Interviewer: What is the starting design, and how does it sit on its target?

The target, a thioredoxin from Myxococcota: MASELVKTVTDQTFDAEVLKSDVPVLLDFTATWCGPCKALSPIVDKIAKGYAGRLKVAKLDIDDSPQTPASLQIRGVPTVILFKGGREVGRSVGLAPESKLVAMFEAHLG

The starting binder, a nanobody: EVQLVESGGGLVQAGGSLRLSCVASGITSDIFSMAWYRQPPGNERDWVATISIKRTKYADSVKGRFTVSRDNAKNTLYLQMNSLEPEDTATYYCWDYPRAIWGQGTLVTVSS

Computed backbone of the complex, before any changes:
Amino acid sequence: MASELVKTVTDQTFDAEVLKSDVPVLLDFTATWCGPCKALSPIVDKIAKGYAGRLKVAKLDIDDSPQTPASLQIRGVPTVILFKGGREVGRSVGLAPESKLVAMFEAHLG
Amino acid sequence: EVQLVESGGGLVQAGGSLRLSCVASGITSDIFSMAWYRQPPGNERDWVATISIKRTKYADSVKGRFTVSRDNAKNTLYLQMNSLEPEDTATYYCWDYPRAIWGQGTLVTVSS
């Protein structure tokens, strides 16, 4: 259910869906082999539901789409990056509680 | 303990070729998501190529000249570098995403 609110972004859609987005984008870099990513998923889903319309929440699989994480110097997963106005404005590396992610993006809404 | 050891670097003239190897020890999983990076003198590490179970991708600057491959039986990642130019001069590192480790690097020098 919450996965419908969290869009999948790929190397081919990153520019249009993230850099050219009208609202800030919280992008979750993940991989299928990443245990902590599974723990982060429900937190990201909850954020997507709670901030719908004010924040776009998306995920990118680094194995399926390796170019984008490389260009952003992503070294590990999970990594969550906040984009606004076509620019990275915040980054959280590793498994983080909801409150840390909210603190990162809330100042950038609106 | 997981270690990555790169080899195969050296001095080569422009237009030449080199094959780099990255031997991964201590890895017991079929999961792989690995990359080659390079650090030119006085610069940051630049992405060269990634190979994973899903895809192989290259930086635009090396596409068509470099080929990454993996031999699972030997736990070895390869980088075949053809048509080398002086701008390819760098220390080349392999990176393992699941374990978040770098190799020690191998120096490639391309002379004009």
């Amino acid at each position: 259910m919450a996965s419908e609110l969290v869009k999948t972004v790929t190397d081919q859609t990153f520019d249009a869906e993230v850099l050219k987005s009208d609202v800030p984008v919280l992008l979750d870099f993940t991989a299928t082999w990443c245990g902590p990513c599974k723990a982060l998923s429900p937190i990201v889903d909850k954020i997507a539901k709670g901030y719908a319309g004010r924040l776009k929440v998306a995920k990118l699989d680094i194995d399926d789409s390796p170019q984008t994480p490389a260009s952003l110097q992503i070294r590990g997963v999970p990594t969550v990056i906040l984009f606004k106005g076509g620019r990275e404005v915040g980054r959280s590396v590793g498994l983080a509680p909801e409150s840390k992610l909210v603190a990162m993006f809330e100042a950038h809404l609106g | 303990e997981v270690q990555l050891v790169e080899s195969g670097g050296g001095l080569v003239q422009a237009g030449g070729s080199l094959r780099l190897s990255c031997v991964a020890s201590g890895i017991t999983s079929d999961i792989f998501s690995m990359a080659w990076y390079r650090q030119p003198p006085g610069n940051e590490r630049d992405w060269v190529a990634t190979i994973s179970i899903k895809r192989t991708k290259y930086a635009d600057s090396v596409k068509g000249r470099f080929t990454v491959s993996r031999d699972n039986a030997k736990n070895t990642l390869y980088l075949q570098m053809n048509s080398l130019e002086p701008e390819d001069t760098a220390t080349y590192y392999c990176w393992d995403y699941p374990r978040a480790i770098w190799g020690q690097g191998t120096l490639v020098t391309v002379s004009s």

Designer: Every structure and outcome here is a computed prediction, with no assay behind it. Numbering is sequential, not by an antibody scheme.

The binder's Ile31, Ser33, Tyr97 and Pro98 gather around the target's Trp33, and Ser33 hydrogen-bonds to target Asp63. In CDR2, Ser52 meets Asp63, while Lys54, Arg55 and Lys57 form salt bridges with the target's Asp61, Asp64 and Asp11, respectively. Binder Trp47 and Thr50 rest on the target helix bearing Pro66, Gln67 and Ala70, and binder Trp95, Tyr97 and Trp102 lie against target Arg75.

Interviewer: If the Ile31Leu+Ser33Arg variant were made, would it lose grip?

Designer: Yes, its predicted grip loosens sharply. Both CDR1 residues originally touch the target's Trp33, but the variant finds no reliable placement. Arginine may be too long for the serine's space, though the two mutations cannot be separated. The starting design remains the incumbent.

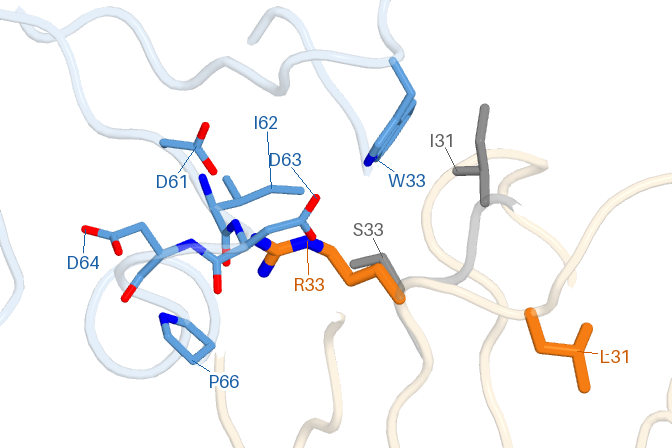
Ile31Leu+Ser33Arg laid onto the earlier pose near target Trp33 and Asp63, with old side chains gray, new ones orange and target residues blue. The close-ups each come from a single predicted structure, whose polar contacts are dashed; some don't hold up in repeat predictions, and the text doesn't count them.

Interviewer: Does Lys54Leu raise, lower or preserve binding?

Designer: It greatly lowers predicted binding, and is dropped. The lysine lies along the target's Asp61, Asp63 and Asp64, pairing with Asp61, whereas leucine leaves the binding position uncertain. A greasy side chain probably suits this acidic patch poorly.

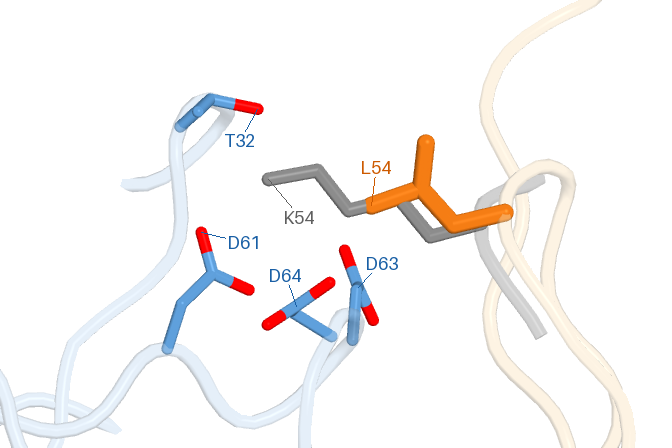
Lys54Leu laid onto the earlier pose beside target Asp61, Asp63 and Asp64.

Interviewer: How does Arg55Gly affect recognition of the target?

Designer: Predicted recognition improves, making this the incumbent. The arginine touches target Pro66 and holds Asp64 by a salt bridge and a backbone hydrogen bond, while glycine makes no lasting contact. Binder Ser52 also loses its hydrogen bond to Asp63's backbone, Lys54 its contact with Asp64, and Lys57 its bridge to Asp11. These losses don't explain the gain, though the arginine may have been costly to accommodate.

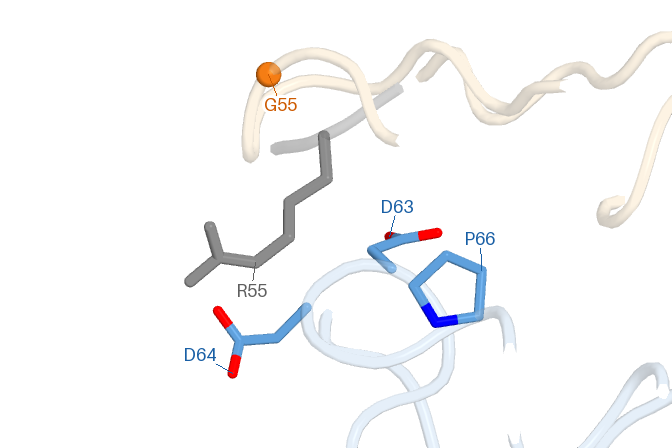
Arg55Gly beside target Asp63, Asp64 and Pro66.

Interviewer: Would Ser33Gly+Tyr97Leu loosen the grip?

Designer: Yes, the modelled grip is far weaker, so the incumbent stays. Glycine removes the hydroxyl that bonds to target Asp63, and leucine replaces the ring touching target Trp33, Ile62 and Arg75. No dependable arrangement emerges, and either loss could be responsible.

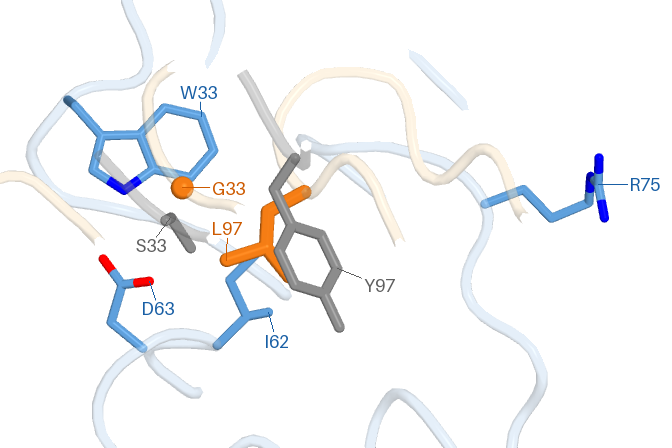
Ser33Gly+Tyr97Leu near target Trp33, Ile62, Asp63 and Arg75.

Interviewer: Is binding raised, lowered or preserved by Tyr97Trp?

Designer: Predicted binding rises, and this becomes the incumbent. At this CDR3 position, tryptophan keeps the tyrosine's contacts with target Trp33, Ile62 and Arg75 and reaches Pro69, Ile74 and Gly76 too. Its broader ring plausibly covers this largely nonpolar surface more fully. Elsewhere, binder Tyr37 meets target Ala70, and Lys54 regains Asp64.

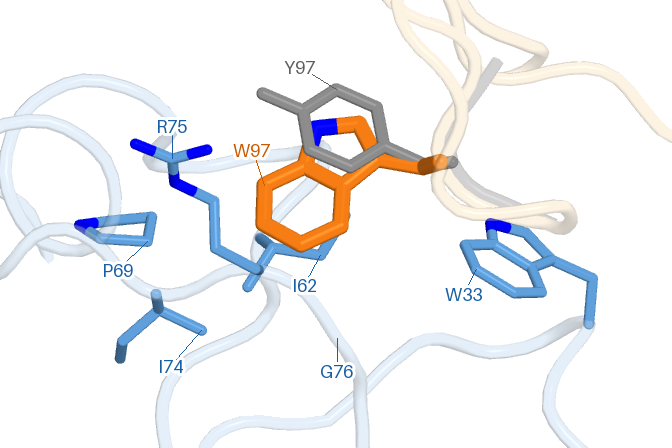
Tyr97Trp among target Trp33, Ile62, Pro69, Ile74, Arg75 and Gly76.

Interviewer: What does Pro98Ala do to recognition?

Designer: Recognition looks essentially the same in the prediction, so the incumbent keeps its proline. Alanine also rests on the target's Trp33, suggesting that a small nonpolar group suffices at this CDR3 position. In CDR1, binder Phe32 takes over Ile31's contact with that ring.

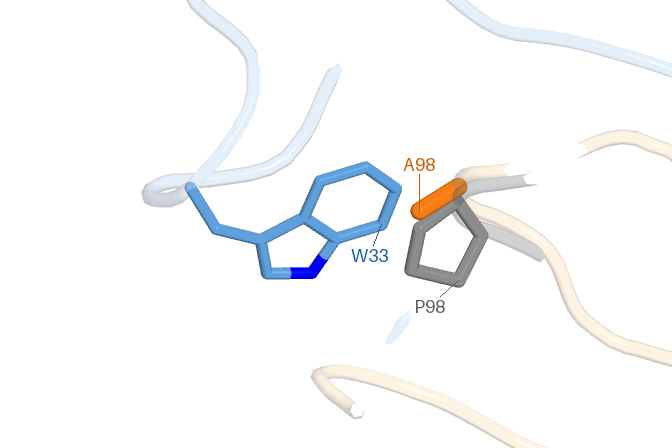
Pro98Ala against target Trp33.

Interviewer: Would the binder lose grip with Ile53Leu?

Designer: No, its expected grip stays about the same, and the mutation is not kept. This CDR2 isoleucine only grazes target Thr32, and leucine has no consistent partner, so little seems to be at stake. Binder Trp97 slips off target Pro69 without evident cost.

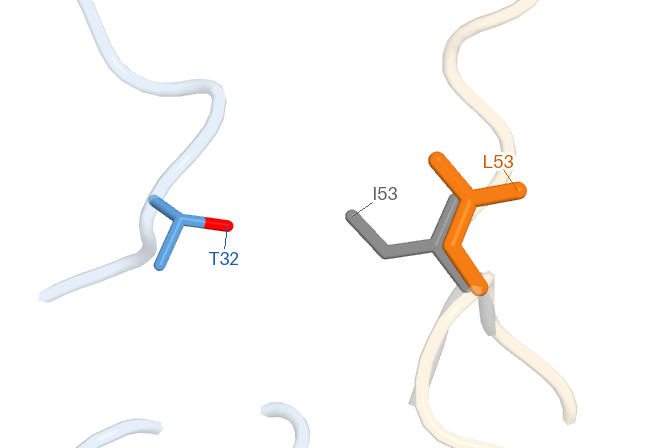
Ile53Leu near target Thr32.

Interviewer: Which way does Ser52Pro move binding, if at all?

Designer: Computed binding falls a long way, and the serine stays. Proline still touches target Asp63, but binder Lys54 loses that contact, while binder Ile53 reaches target Trp33 and Glu44 hydrogen-bonds to target Gln73. The contacts give no clear cause, though proline's rigid ring may distort CDR2.

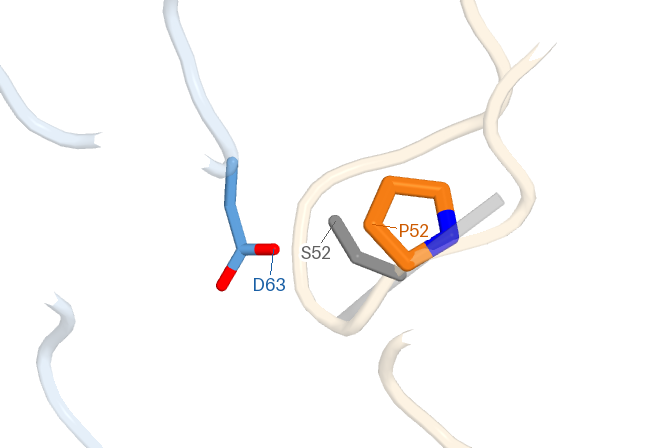
Ser52Pro beside target Asp63.

Interviewer: How well is the target recognised with Ser33Gly alone?

Designer: Predicted recognition suffers badly, so the incumbent stands. Serine sits against the target's Trp33 and hydrogen-bonds to Asp63, whereas glycine merely brushes Asp63. With the mutation isolated, the serine clearly matters in the model, probably because it supplies both a snug fit and a polar partner.

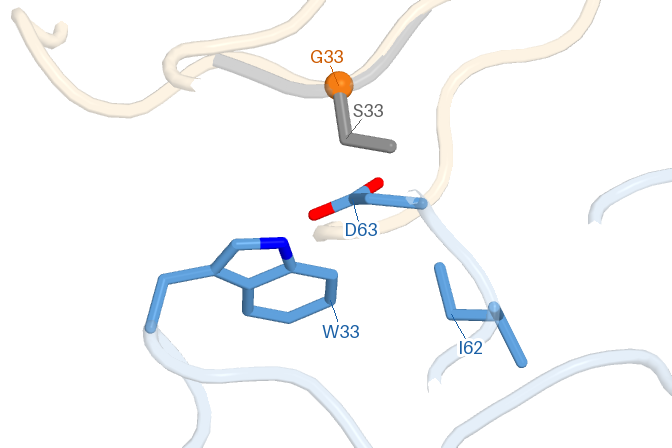
Ser33Gly near target Trp33, Ile62 and Asp63.

Interviewer: Would Ile31Val+Ser33Phe cost the binder its grip?

Designer: The predicted grip is much looser, and neither mutation is kept. Valine preserves the contact with target Trp33. Phenylalanine touches Trp33, Ile62 and Asp63 but cannot make the serine's hydrogen bond. Binder Ser52 bonds to Asp63 instead, Glu44 bonds to target Gln73, and Trp97 leaves target Pro69. Crowding an aspartate with a nonpolar ring is a plausible penalty, although valine may contribute.

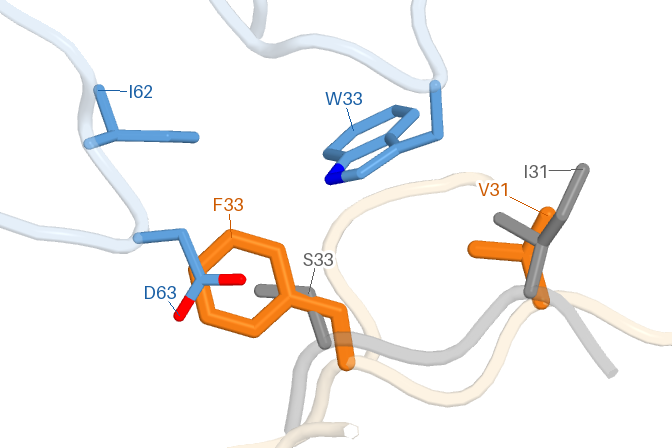
Ile31Val+Ser33Phe near target Trp33, Ile62 and Asp63.

Interviewer: Does Phe32Ile+Gly55Tyr raise, lower or preserve binding?

Designer: It raises predicted binding and becomes the incumbent. Neither old residue has a stable contact. Now Ile32 takes over from Ile31 against the target's Trp33, and Tyr55 lies along target Asp63 and Asp64. Binder Lys57 gains a salt bridge with Asp64, while Lys54 gives up Asp63 and its bridge to Asp61, so that bridge appears dispensable here. The added packing may explain the gain, but neither mutation can take sole credit.

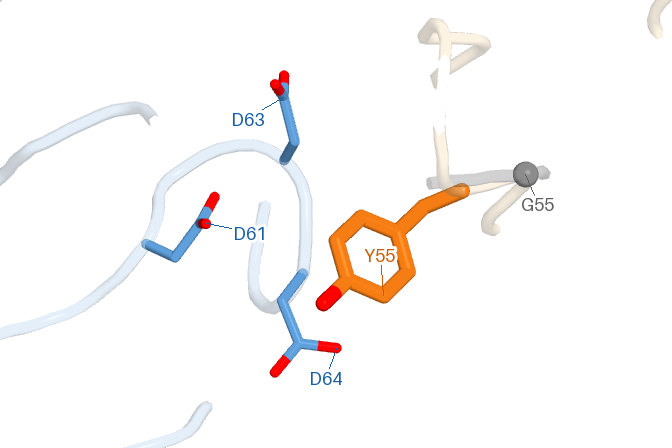
Gly55Tyr, one mutation of the pair, beside target Asp61, Asp63 and Asp64.

Interviewer: What is the effect of Thr50Tyr on recognition?

Designer: Modelled recognition suffers greatly, so threonine stays. Tyrosine retains the threonine's contact with target Pro66 and adds a hydrogen bond to Asp63, but binder Lys57 loses its bridge to Asp64. The bulky ring may disturb how CDR2 seats, at a cost the new bond cannot repay.

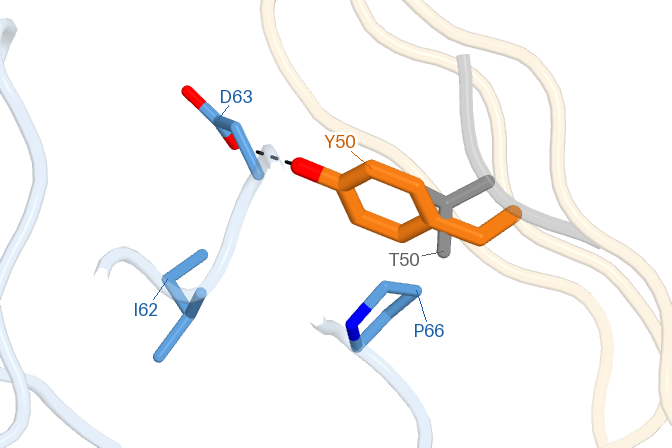
Thr50Tyr near target Ile62, Asp63 and Pro66.

Interviewer: If Pro98Ser were made, would the grip loosen?

Designer: Yes, it is predicted to loosen, and the incumbent holds. Serine touches the target's Trp33 just as proline does, so contacts alone don't account for it. Since alanine is tolerated, a polar hydroxyl against that ring seems a likelier problem than lost rigidity.

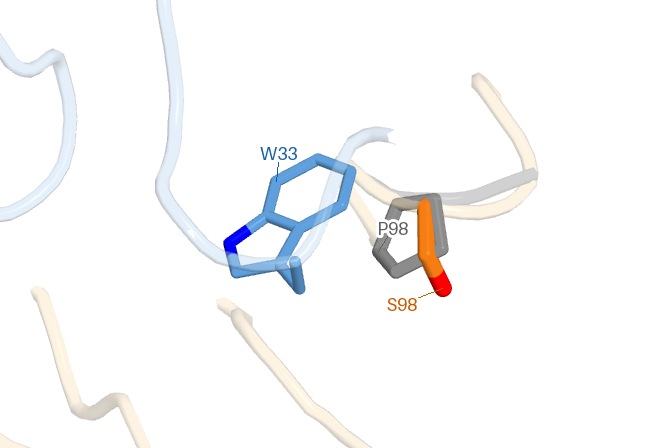
Pro98Ser against target Trp33.

Interviewer: Does binding rise, fall or hold with Ser33Asn+Pro98Gly?

Designer: Expected binding falls steeply, and the pair is dropped. Both original residues touch the target's Trp33, and the variant settles into no convincing position. Asparagine may not reproduce serine's compact bond to target Asp63, and glycine offers no side chain to pack, but their shares are unknown.

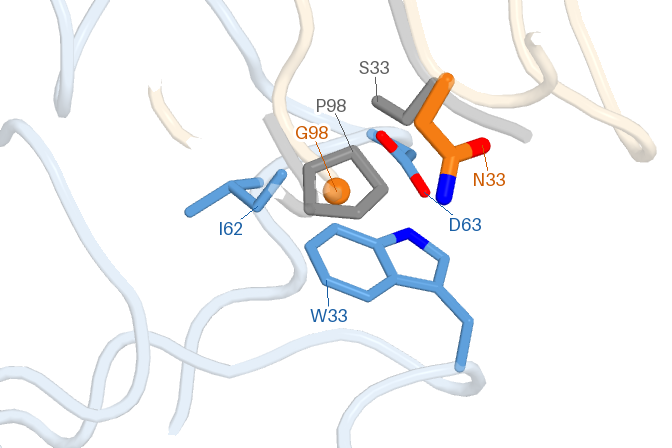
Ser33Asn+Pro98Gly laid onto the earlier pose near target Trp33, Ile62 and Asp63.

Interviewer: How does recognition fare with Ser52Gln+Tyr55Trp?

Designer: It is far poorer in the prediction, leaving the incumbent in place. Glutamine still touches target Asp63, but tryptophan keeps only Asp63, losing the tyrosine's contact with Asp64, and binder Thr50 leaves target Pro66. Either larger side chain could be pushing CDR2 out of position.

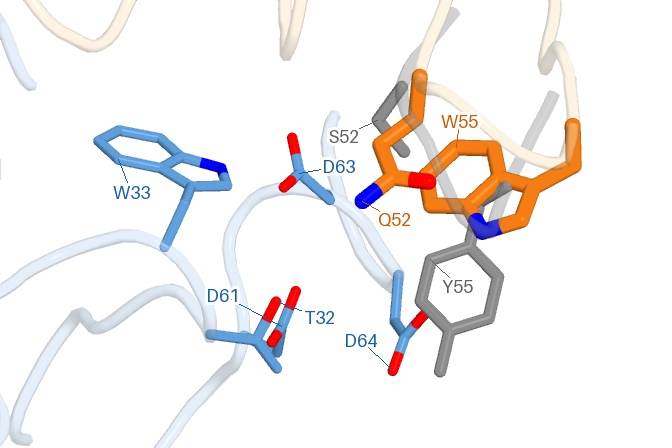
Ser52Gln+Tyr55Trp near target Trp33, Asp61, Asp63 and Asp64.

Interviewer: Would Ser52His weaken the grip?

Designer: Yes, the computed grip is much weaker, and serine is retained. Histidine keeps the contact with target Asp63 and even adds a hydrogen bond, so the contacts don't explain the drop. Taken with proline and glutamine, it suggests there is little room for anything larger than serine.

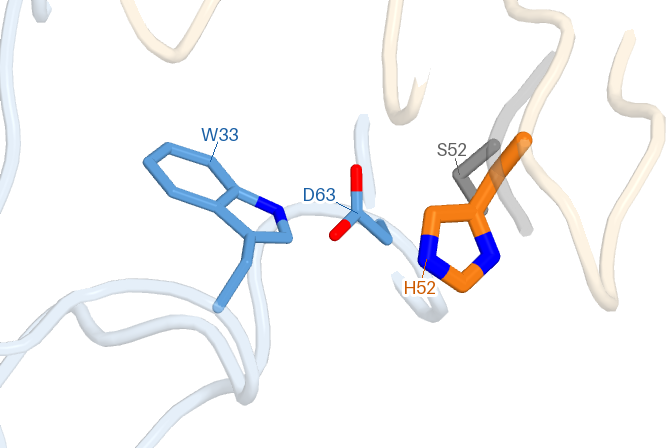
Ser52His near target Trp33 and Asp63.

Interviewer: Which design comes out best overall?

Designer: The one carrying Phe32Ile+Arg55Tyr+Tyr97Trp, with position 55 changed by way of glycine. It is predicted to bind far better than the start, with a confidently modelled interface.

Its sequence: EVQLVESGGGLVQAGGSLRLSCVASGITSDIISMAWYRQPPGNERDWVATISIKYTKYADSVKGRFTVSRDNAKNTLYLQMNSLEPEDTATYYCWDWPRAIWGQGTLVTVSS

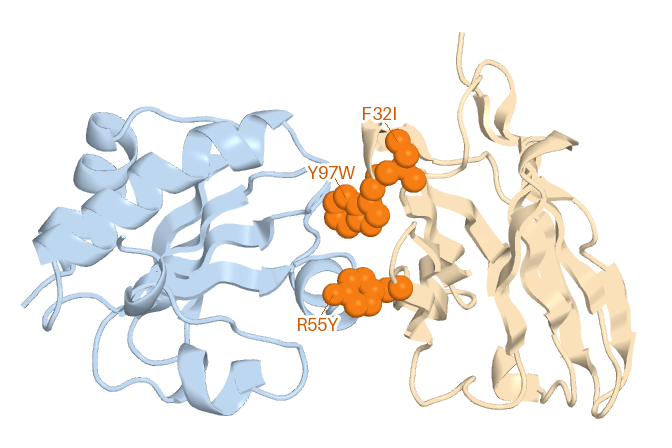
The whole final complex, with the target pale blue, the binder pale orange and side chains that differ from the start as orange spheres.

Interviewer: What does this target want from a binder?

Designer: The predictions favor nonpolar cover around the target's Trp33. The binder supplies it with Ile32, a small nonpolar residue at 98, either proline or alanine, and a broad aromatic at 97, where tryptophan also spans target Ile62 and Ile74 through Gly76. Binder Trp95 lies against target Arg75, and framework Tyr37 and Trp47 rest on the helix, though none of those three is varied.

Around the target's Asp63 and Pro66, the predictions favor small hydroxyl-bearing binder residues: Ser33 with its hydrogen bond, Thr50 and Ser52. Target Asp64 is served by binder Tyr55 and the positive charge of Lys57, while position 53 seems more forgiving.

They disfavor removing or enlarging the binder's side chain at 33, adding bulk at 50 or 52, proline at 52, leucine at 54 and serine at 98. Fit appears to matter more here than an extra hydrogen bond or salt bridge.